The target surface in question is a patch of helices and a short loop, where aromatic and aliphatic side chains lie among charged and polar ones. It belongs to a polyphosphate kinase N-terminal domain-containing protein from Bacillota.

Target sequence: MMNKNYDFSYTQDRELSWLKFNERVLREADKKNVPIFERLKFLEIFTNNLDEFFMVRVGSIHEMSLIHDNHRDIRSDLTPEEQLDEIAKHVRPLYELRDKIFAKVSRELADKKIKRCQIEELEKEEKKN

Starting binder, a 63-residue minibinder: EPPKPVFRLKDLKVVLYQDDETGKFIVEVFEGDKYKRYEFKTFRGALYKRIEVVDKYKEKLAQ

The predicted pose of the binder on its target:
Amino acid sequence: MMNKNYDFSYTQDRELSWLKFNERVLREADKKNVPIFERLKFLEIFTNNLDEFFMVRVGSIHEMSLIHDNHRDIRSDLTPEEQLDEIAKHVRPLYELRDKIFAKVSRELADKKIKRCQIEELEKEEKKN
Amino acid sequence: EPPKPVFRLKDLKVVLYQDDETGKFIVEVFEGDKYKRYEFKTFRGALYKRIEVVDKYKEKLAQ
Repeated sequence: MMNKNYDFSYTQDRELSWLKFNERVLREADKKNVPIFERLKFLEIFTNNLDEFFMVRVGSIHEMSLIHDNHRDIRSDLTPEEQLDEIAKHVRPLYELRDKIFAKVSRELADKKIKRCQIEELEKEEKKN
Repeated sequence: EPPKPVFRLKDLKVVLYQDDETGKFIVEVFEGDKYKRYEFKTFRGALYKRIEVVDKYKEKLAQ
């Protein structure tokens, strides 16, 4: 009655779909028509979403390991350690993408500060004349 | 059902997802016993609402 609701392929498809949905947040942070500070906020949203996902999933696996003493999950045939490794493999590339986008946004912000300083220097020179 | 992105802080819960039937982006806000639902044509609009809701809640906590 209750044992037929989840198989390995179904659970994995749900998690992959969720990860793809959250990847859209990163994609919005990488778009040039979004102001820089809003792009930083999108990166924060992504991080919060992924941190909560990871902690909830890790907590669920840990809770099951306490009950079953490292018993293999019936749906996936994986130990708790193997399940944690699979989650990390899916999540790690998304955090790496976030770091790359953050570096890009940070560089753009630094470039804007340099250009503003250059304009201010030119304006000061014009006033002397 | 697929999982939905969720933000939680104390008695605030904010859920963001795309409605399969309409294609619109939904932000649902639960604060204690209060509930509000917002619809947006764009994903970016939903992201802005989520930022607004969370920022206002954090301001209340700092008071």

Every structure and binding effect described here is a computational prediction, not a measurement. Each candidate adds binder mutations to the template, the best design so far, and is compared with it. The first template is the starting binder, which the model cannot place confidently on the target.

Q: What does I51Y do in the binder's first helix, where I51 has no reliable contacts?

A: The candidate ranks lower. Its position remains uncertain, so contacts cannot explain why.

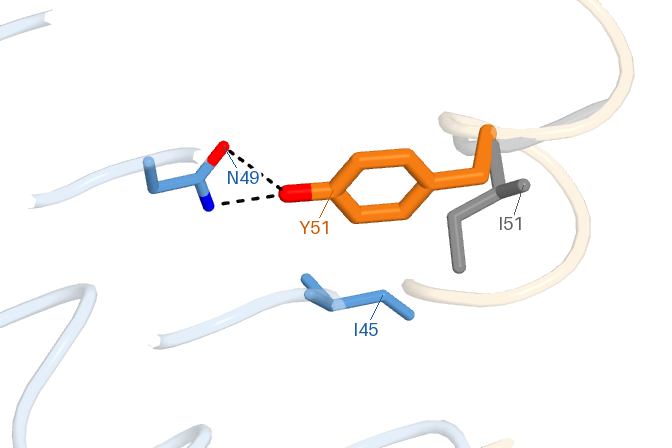
I51Y near target I45 and N49, with the old side chain gray, the new one orange and target residues blue. In every panel, a dashed line is a polar contact in that particular model; the text follows the consensus of the predictions, so the two can differ.

Q: Neither E1, in the binder's opening loop, nor L47, in the helix, has a known partner. How does E1K+L47F fare?

A: Predicted affinity is lower. No dependable binding mode emerges, and the mutations' effects cannot be separated.

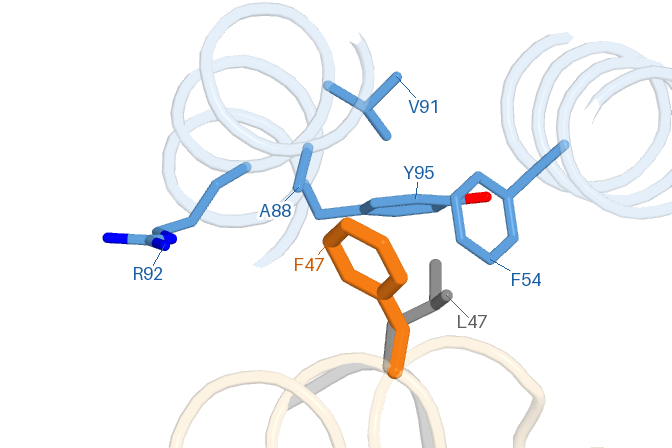
L47F with target F54, A88, V91, R92 and Y95.

Q: And L47V, which shortens that same leucine?

A: This is a poorer predicted binder, again without a settled position. Valine generally suits helices less than leucine does, which may contribute.

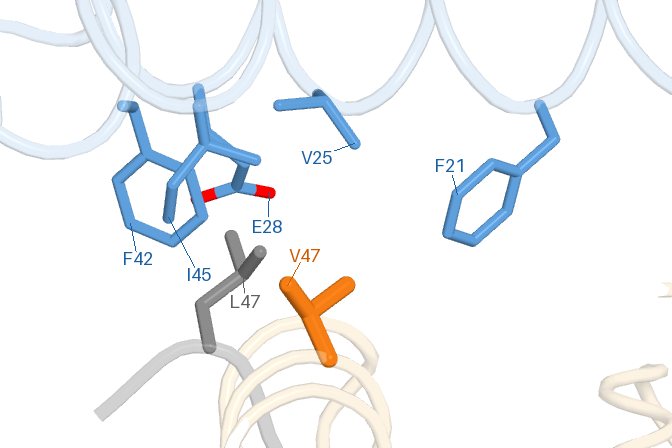
L47V with target F21, V25, E28, F42 and I45.

Q: F43, in the same helix, also lacks reliable contacts. What comes of F43L?

A: The candidate ranks far higher and becomes the template. The binder now docks confidently, with L43 against target F21, R24, V25 and E28. Leucine probably fits among these nonpolar groups and the carbon stems of the charged residues better than a rigid ring does.

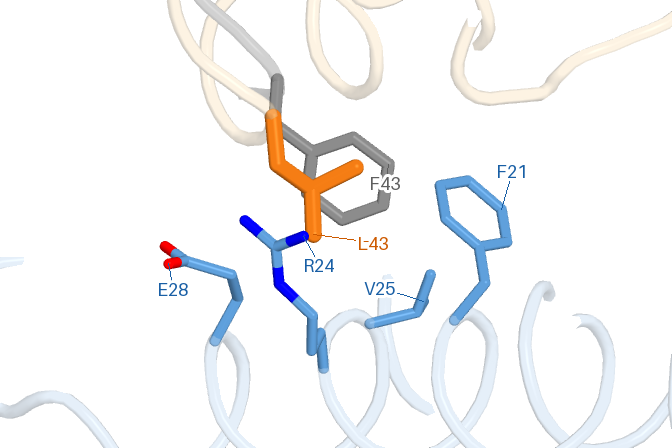
F43L with target F21, R24, V25 and E28.

Q: Binder E31, on the third strand, makes no lasting target contact. Does reversing its charge with E31R matter?

A: Predicted affinity is about the same, and the template stays. The arginine finds no steady partner either.

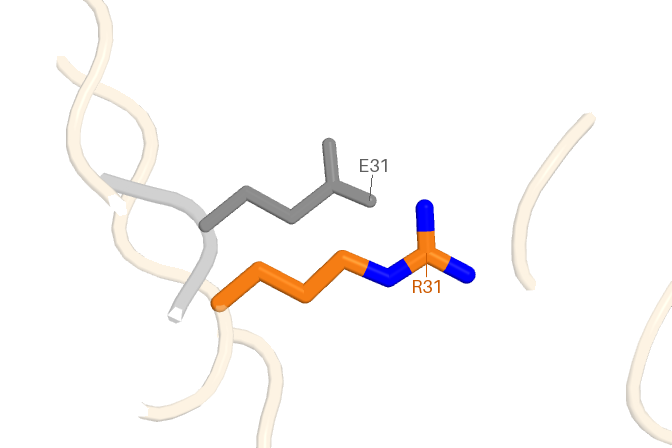
E31R, with no target residue near enough to draw.

Q: What happens when L43G removes the side chain resting on target F21, R24, V25 and E28?

A: The candidate is far less likely to bind, by the model, and can no longer be placed reliably. Glycine presumably leaves the patch uncovered and may loosen the helix.

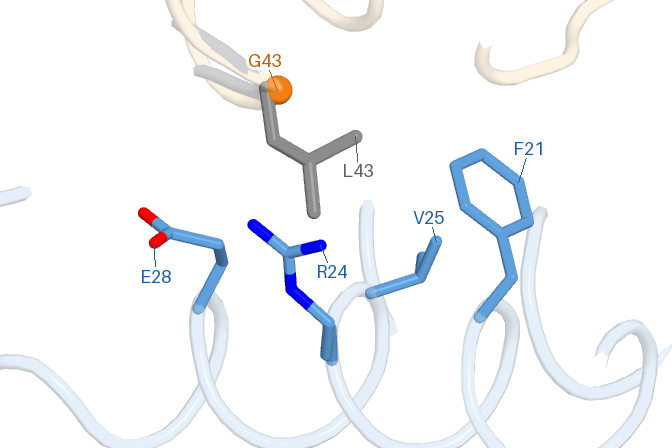
L43G with target F21, R24, V25 and E28.

Q: Binder Q18, on the second strand, touches target F21 and hydrogen-bonds to R24. Binder Y48, in the helix, hydrogen-bonds to target E38 and lies against it and F42. What about Q18E+Y48R?

A: It ranks higher, and both mutations are carried forward. E18 still touches target F21 and forms a salt bridge with R24, while R48 forms one with target E38. Binder R44 also settles on target F42, and the binder's V6 backbone hydrogen-bonds to target E52. Pairing opposite charges plausibly helps, though neither mutation can take the credit alone.

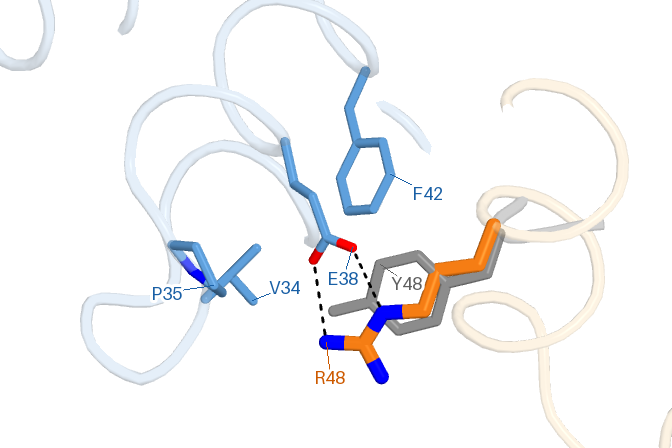
Y48R with target V34, P35, E38 and F42.

Q: L43 sits against target F21, R24, V25 and E28. How does L43R do there?

A: Predicted affinity is far lower, and the docking becomes uncertain. Although target E28 is close, arginine would bring charge against nonpolar residues and near target R24. With phenylalanine and glycine also faring poorly, this spot seems to need a medium-sized aliphatic side chain.

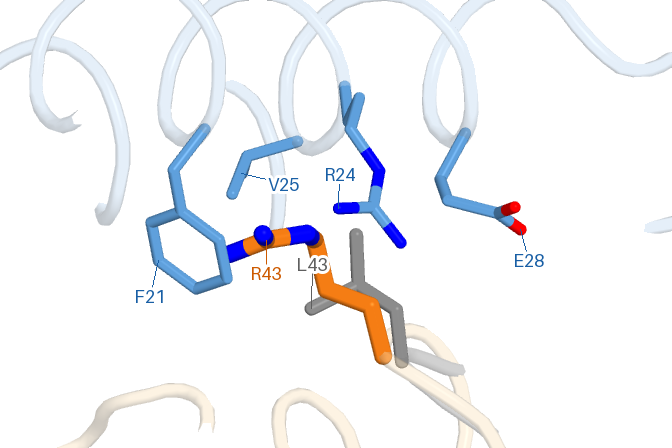
L43R with target F21, R24, V25 and E28.

Q: Binder R48 pairs with target E38, and I51 nestles against target K41, F42 and I45. What follows from R48K+I51E?

A: The result is a much poorer predicted binder, with no trustworthy placement. Lysine keeps the positive charge, so glutamate on a largely hydrophobic surface is the likelier cause, but neither mutation is tested alone.

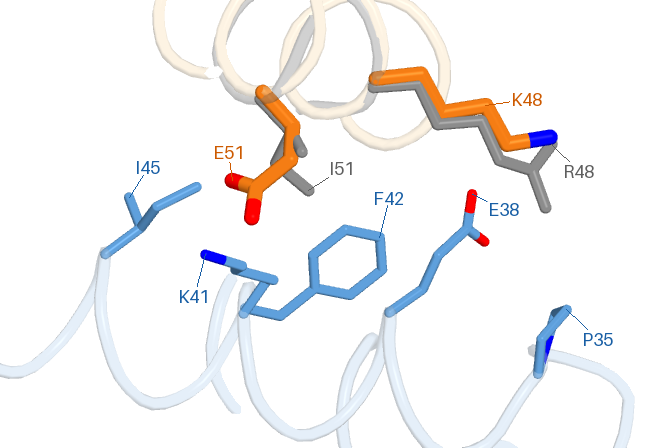
R48K+I51E with target P35, E38, K41, F42 and I45.

Q: Binder L16, on the second strand, touches target F21, and R48 has its salt bridge to target E38. Where does L16F+R48H rank?

A: Lower. F16 reaches target V25 and I45 as well as F21. H48 touches target F42 but has a hydrogen bond to E38 in place of the salt bridge, and binder R44 leaves F42. These losses may outweigh the added packing, or the larger ring may itself fit poorly.

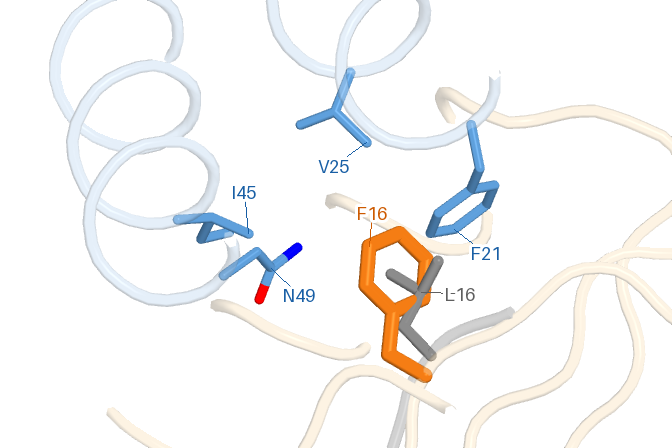
L16F with target F21, V25, I45 and N49.

Q: P2, in the binder's opening loop, only grazes target E15. What does P2M bring?

A: The ranking is essentially unchanged, so the template stays. M2 lies against target R14, a peripheral contact that apparently adds little.

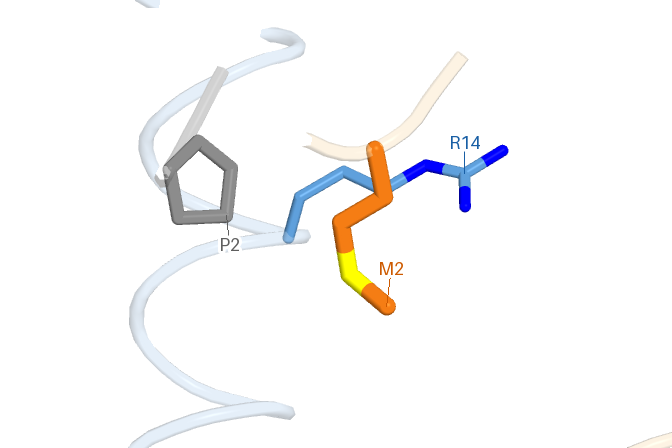
P2M with target R14.

Q: P5, on the binder's first strand, rests on target W18, N49 and E52. What is the effect of P5V?

A: The candidate is more likely to bind, by the model, and becomes the template. V5 touches target W18, F21 and N49, and binder P3 now lies on target S17, W18 and F21. Binder E18 and F25 let go of target F21, and the V6 backbone bond to target E52 disappears. Valine suits a strand and may let the binder's N-terminal segment cover the aromatic rings better.

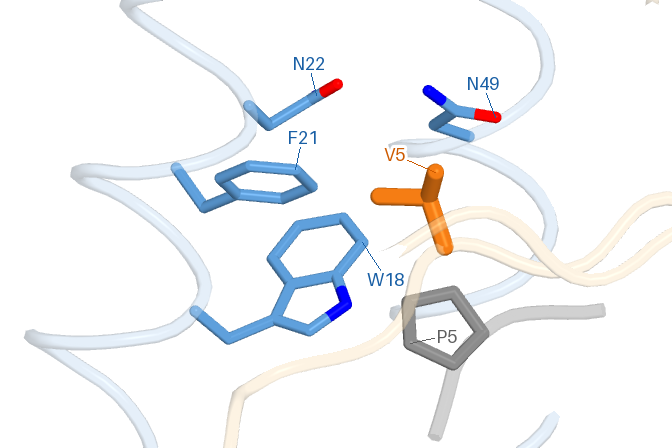
P5V with target W18, F21, N22 and N49.

Q: Binder E1 has no steady partner on the target. How does E1P compare?

A: It ranks about level and is not kept. Proline at this tip makes no lasting contact either.

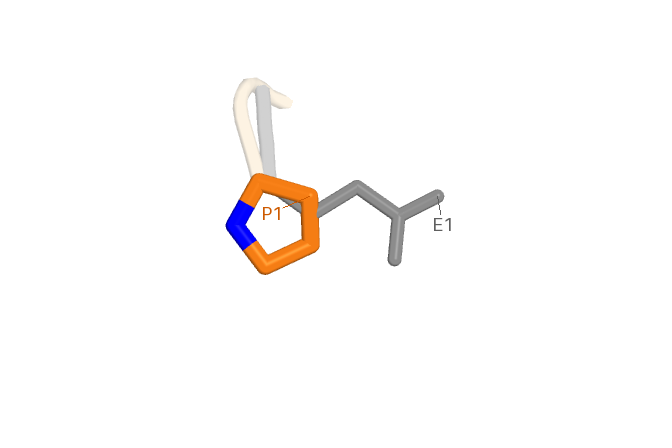
E1P, with no target residue near enough to draw.

Q: In the binder's helix, R44 forms a salt bridge with target E28, lies on V34 and F42, and sits near the like-charged K31. What does R44W do?

A: Predicted affinity is much lower. W44 still covers target V34 and F42 and hydrogen-bonds to E38, but the salt bridge is gone. Binder V5 also loses target N49, and binder L47 loses target I45. The charge pair seems worth more than relief from K31, and the bulky ring may shift the binder.

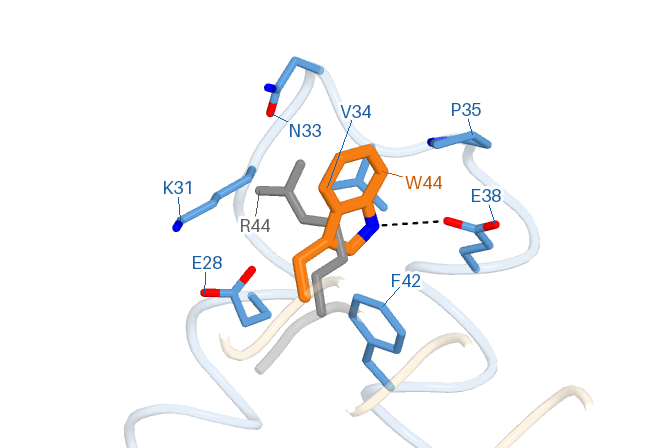
R44W with target E28, K31, N33, V34, P35, E38 and F42.

Q: Binder P3 lies on target S17, W18 and F21. What about P3E?

A: This candidate ranks lower. E3 keeps target S17 and W18 but not F21, and the binder's V5 and L47 lose target N49 and I45, respectively. A flexible, charged side chain probably covers aromatic rings less well than compact proline.

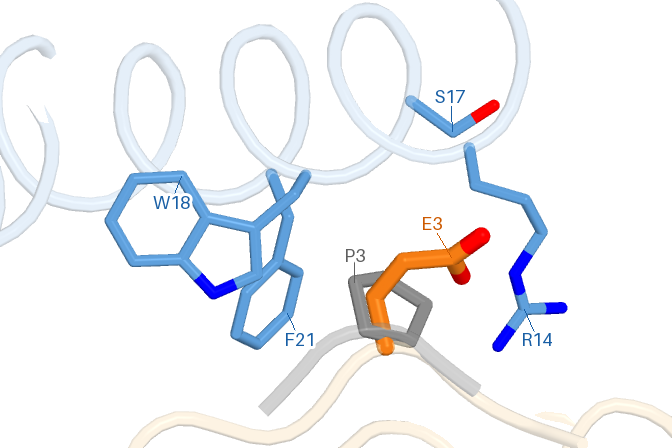
P3E with target R14, S17, W18 and F21.

Q: With binder P3 on target S17, W18 and F21, and V5 on target W18, F21 and N49, how does P3F+V5P fare?

A: It is a poorer predicted binder. P5 keeps valine's partners, while F3 moves to target W18, F53 and V56. A backbone hydrogen bond to W18 now comes from F3 instead of binder K4, and binder E18, F25 and L43 regain target F21. Undoing the favorable P5V may explain the drop, leaving F3's own effect unclear.

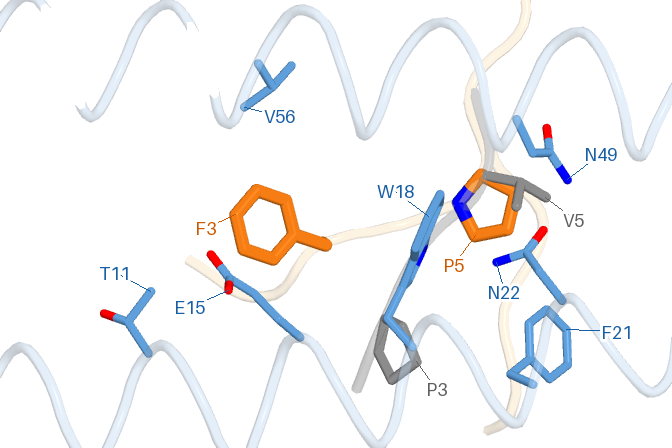
P3F+V5P with target T11, E15, W18, F21, N22, N49 and V56.

Q: Y17, on the binder's second strand, only brushes target F21. What comes of Y17A?

A: Predicted affinity is lower. A17 brushes the same residue, so the contacts offer no explanation; the tyrosine may support the binder's own fold.

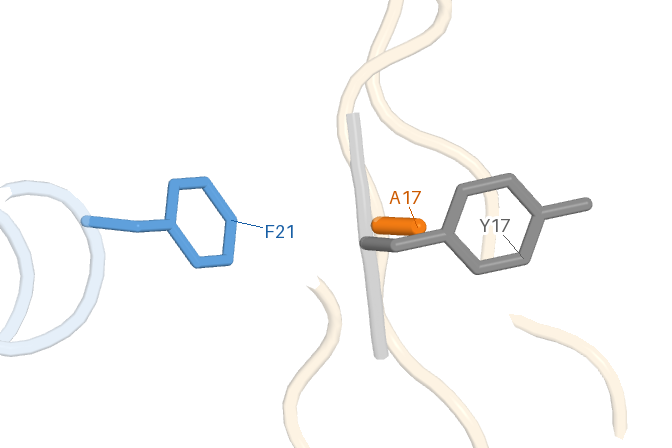
Y17A with target F21.

The best design carries P5V+Q18E+F43L+Y48R. It ranks far higher than the start and has a confidently predicted interface.

Final binder: EPPKVVFRLKDLKVVLYEDDETGKFIVEVFEGDKYKRYEFKTLRGALRKRIEVVDKYKEKLAQ

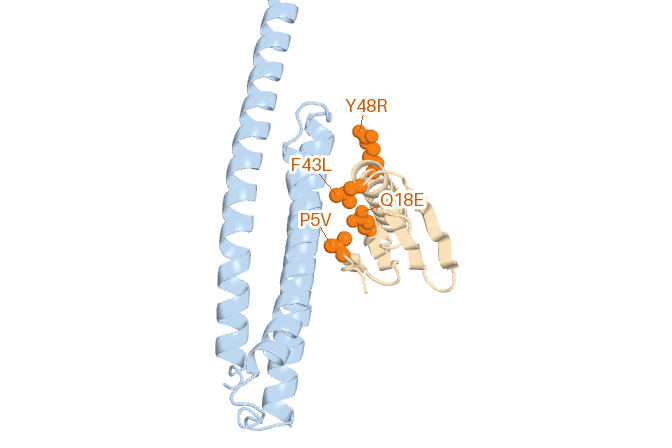
The whole final complex, with the target pale blue, the binder pale orange and side chains that differ from the start as orange spheres.

The predictions favor a binder helix with aliphatic side chains along the target's hydrophobic surface: L43 on target R24, V25 and E28, L47 on target V25, E28, F42 and I45, and I51 on target K41, F42 and I45. Beside it, compact nonpolar P3 and V5 cover target W18 and F21, binder L16 adds to the cover on F21, and the binder's K4 backbone bonds to W18.

Around this core, the model favors complementary charges: binder R44 with target E28, binder R48 with target E38, and binder E18 with target R24. Binder D55 also pairs with target K41, though no candidate tests it.

The predictions argue against a ring, glycine or arginine at binder position 43, tryptophan at 44, glutamate at 3 and probably at 51, and trimming Y17 to alanine. Binder positions 1, 2 and 31 appear tolerant of the single mutations tried.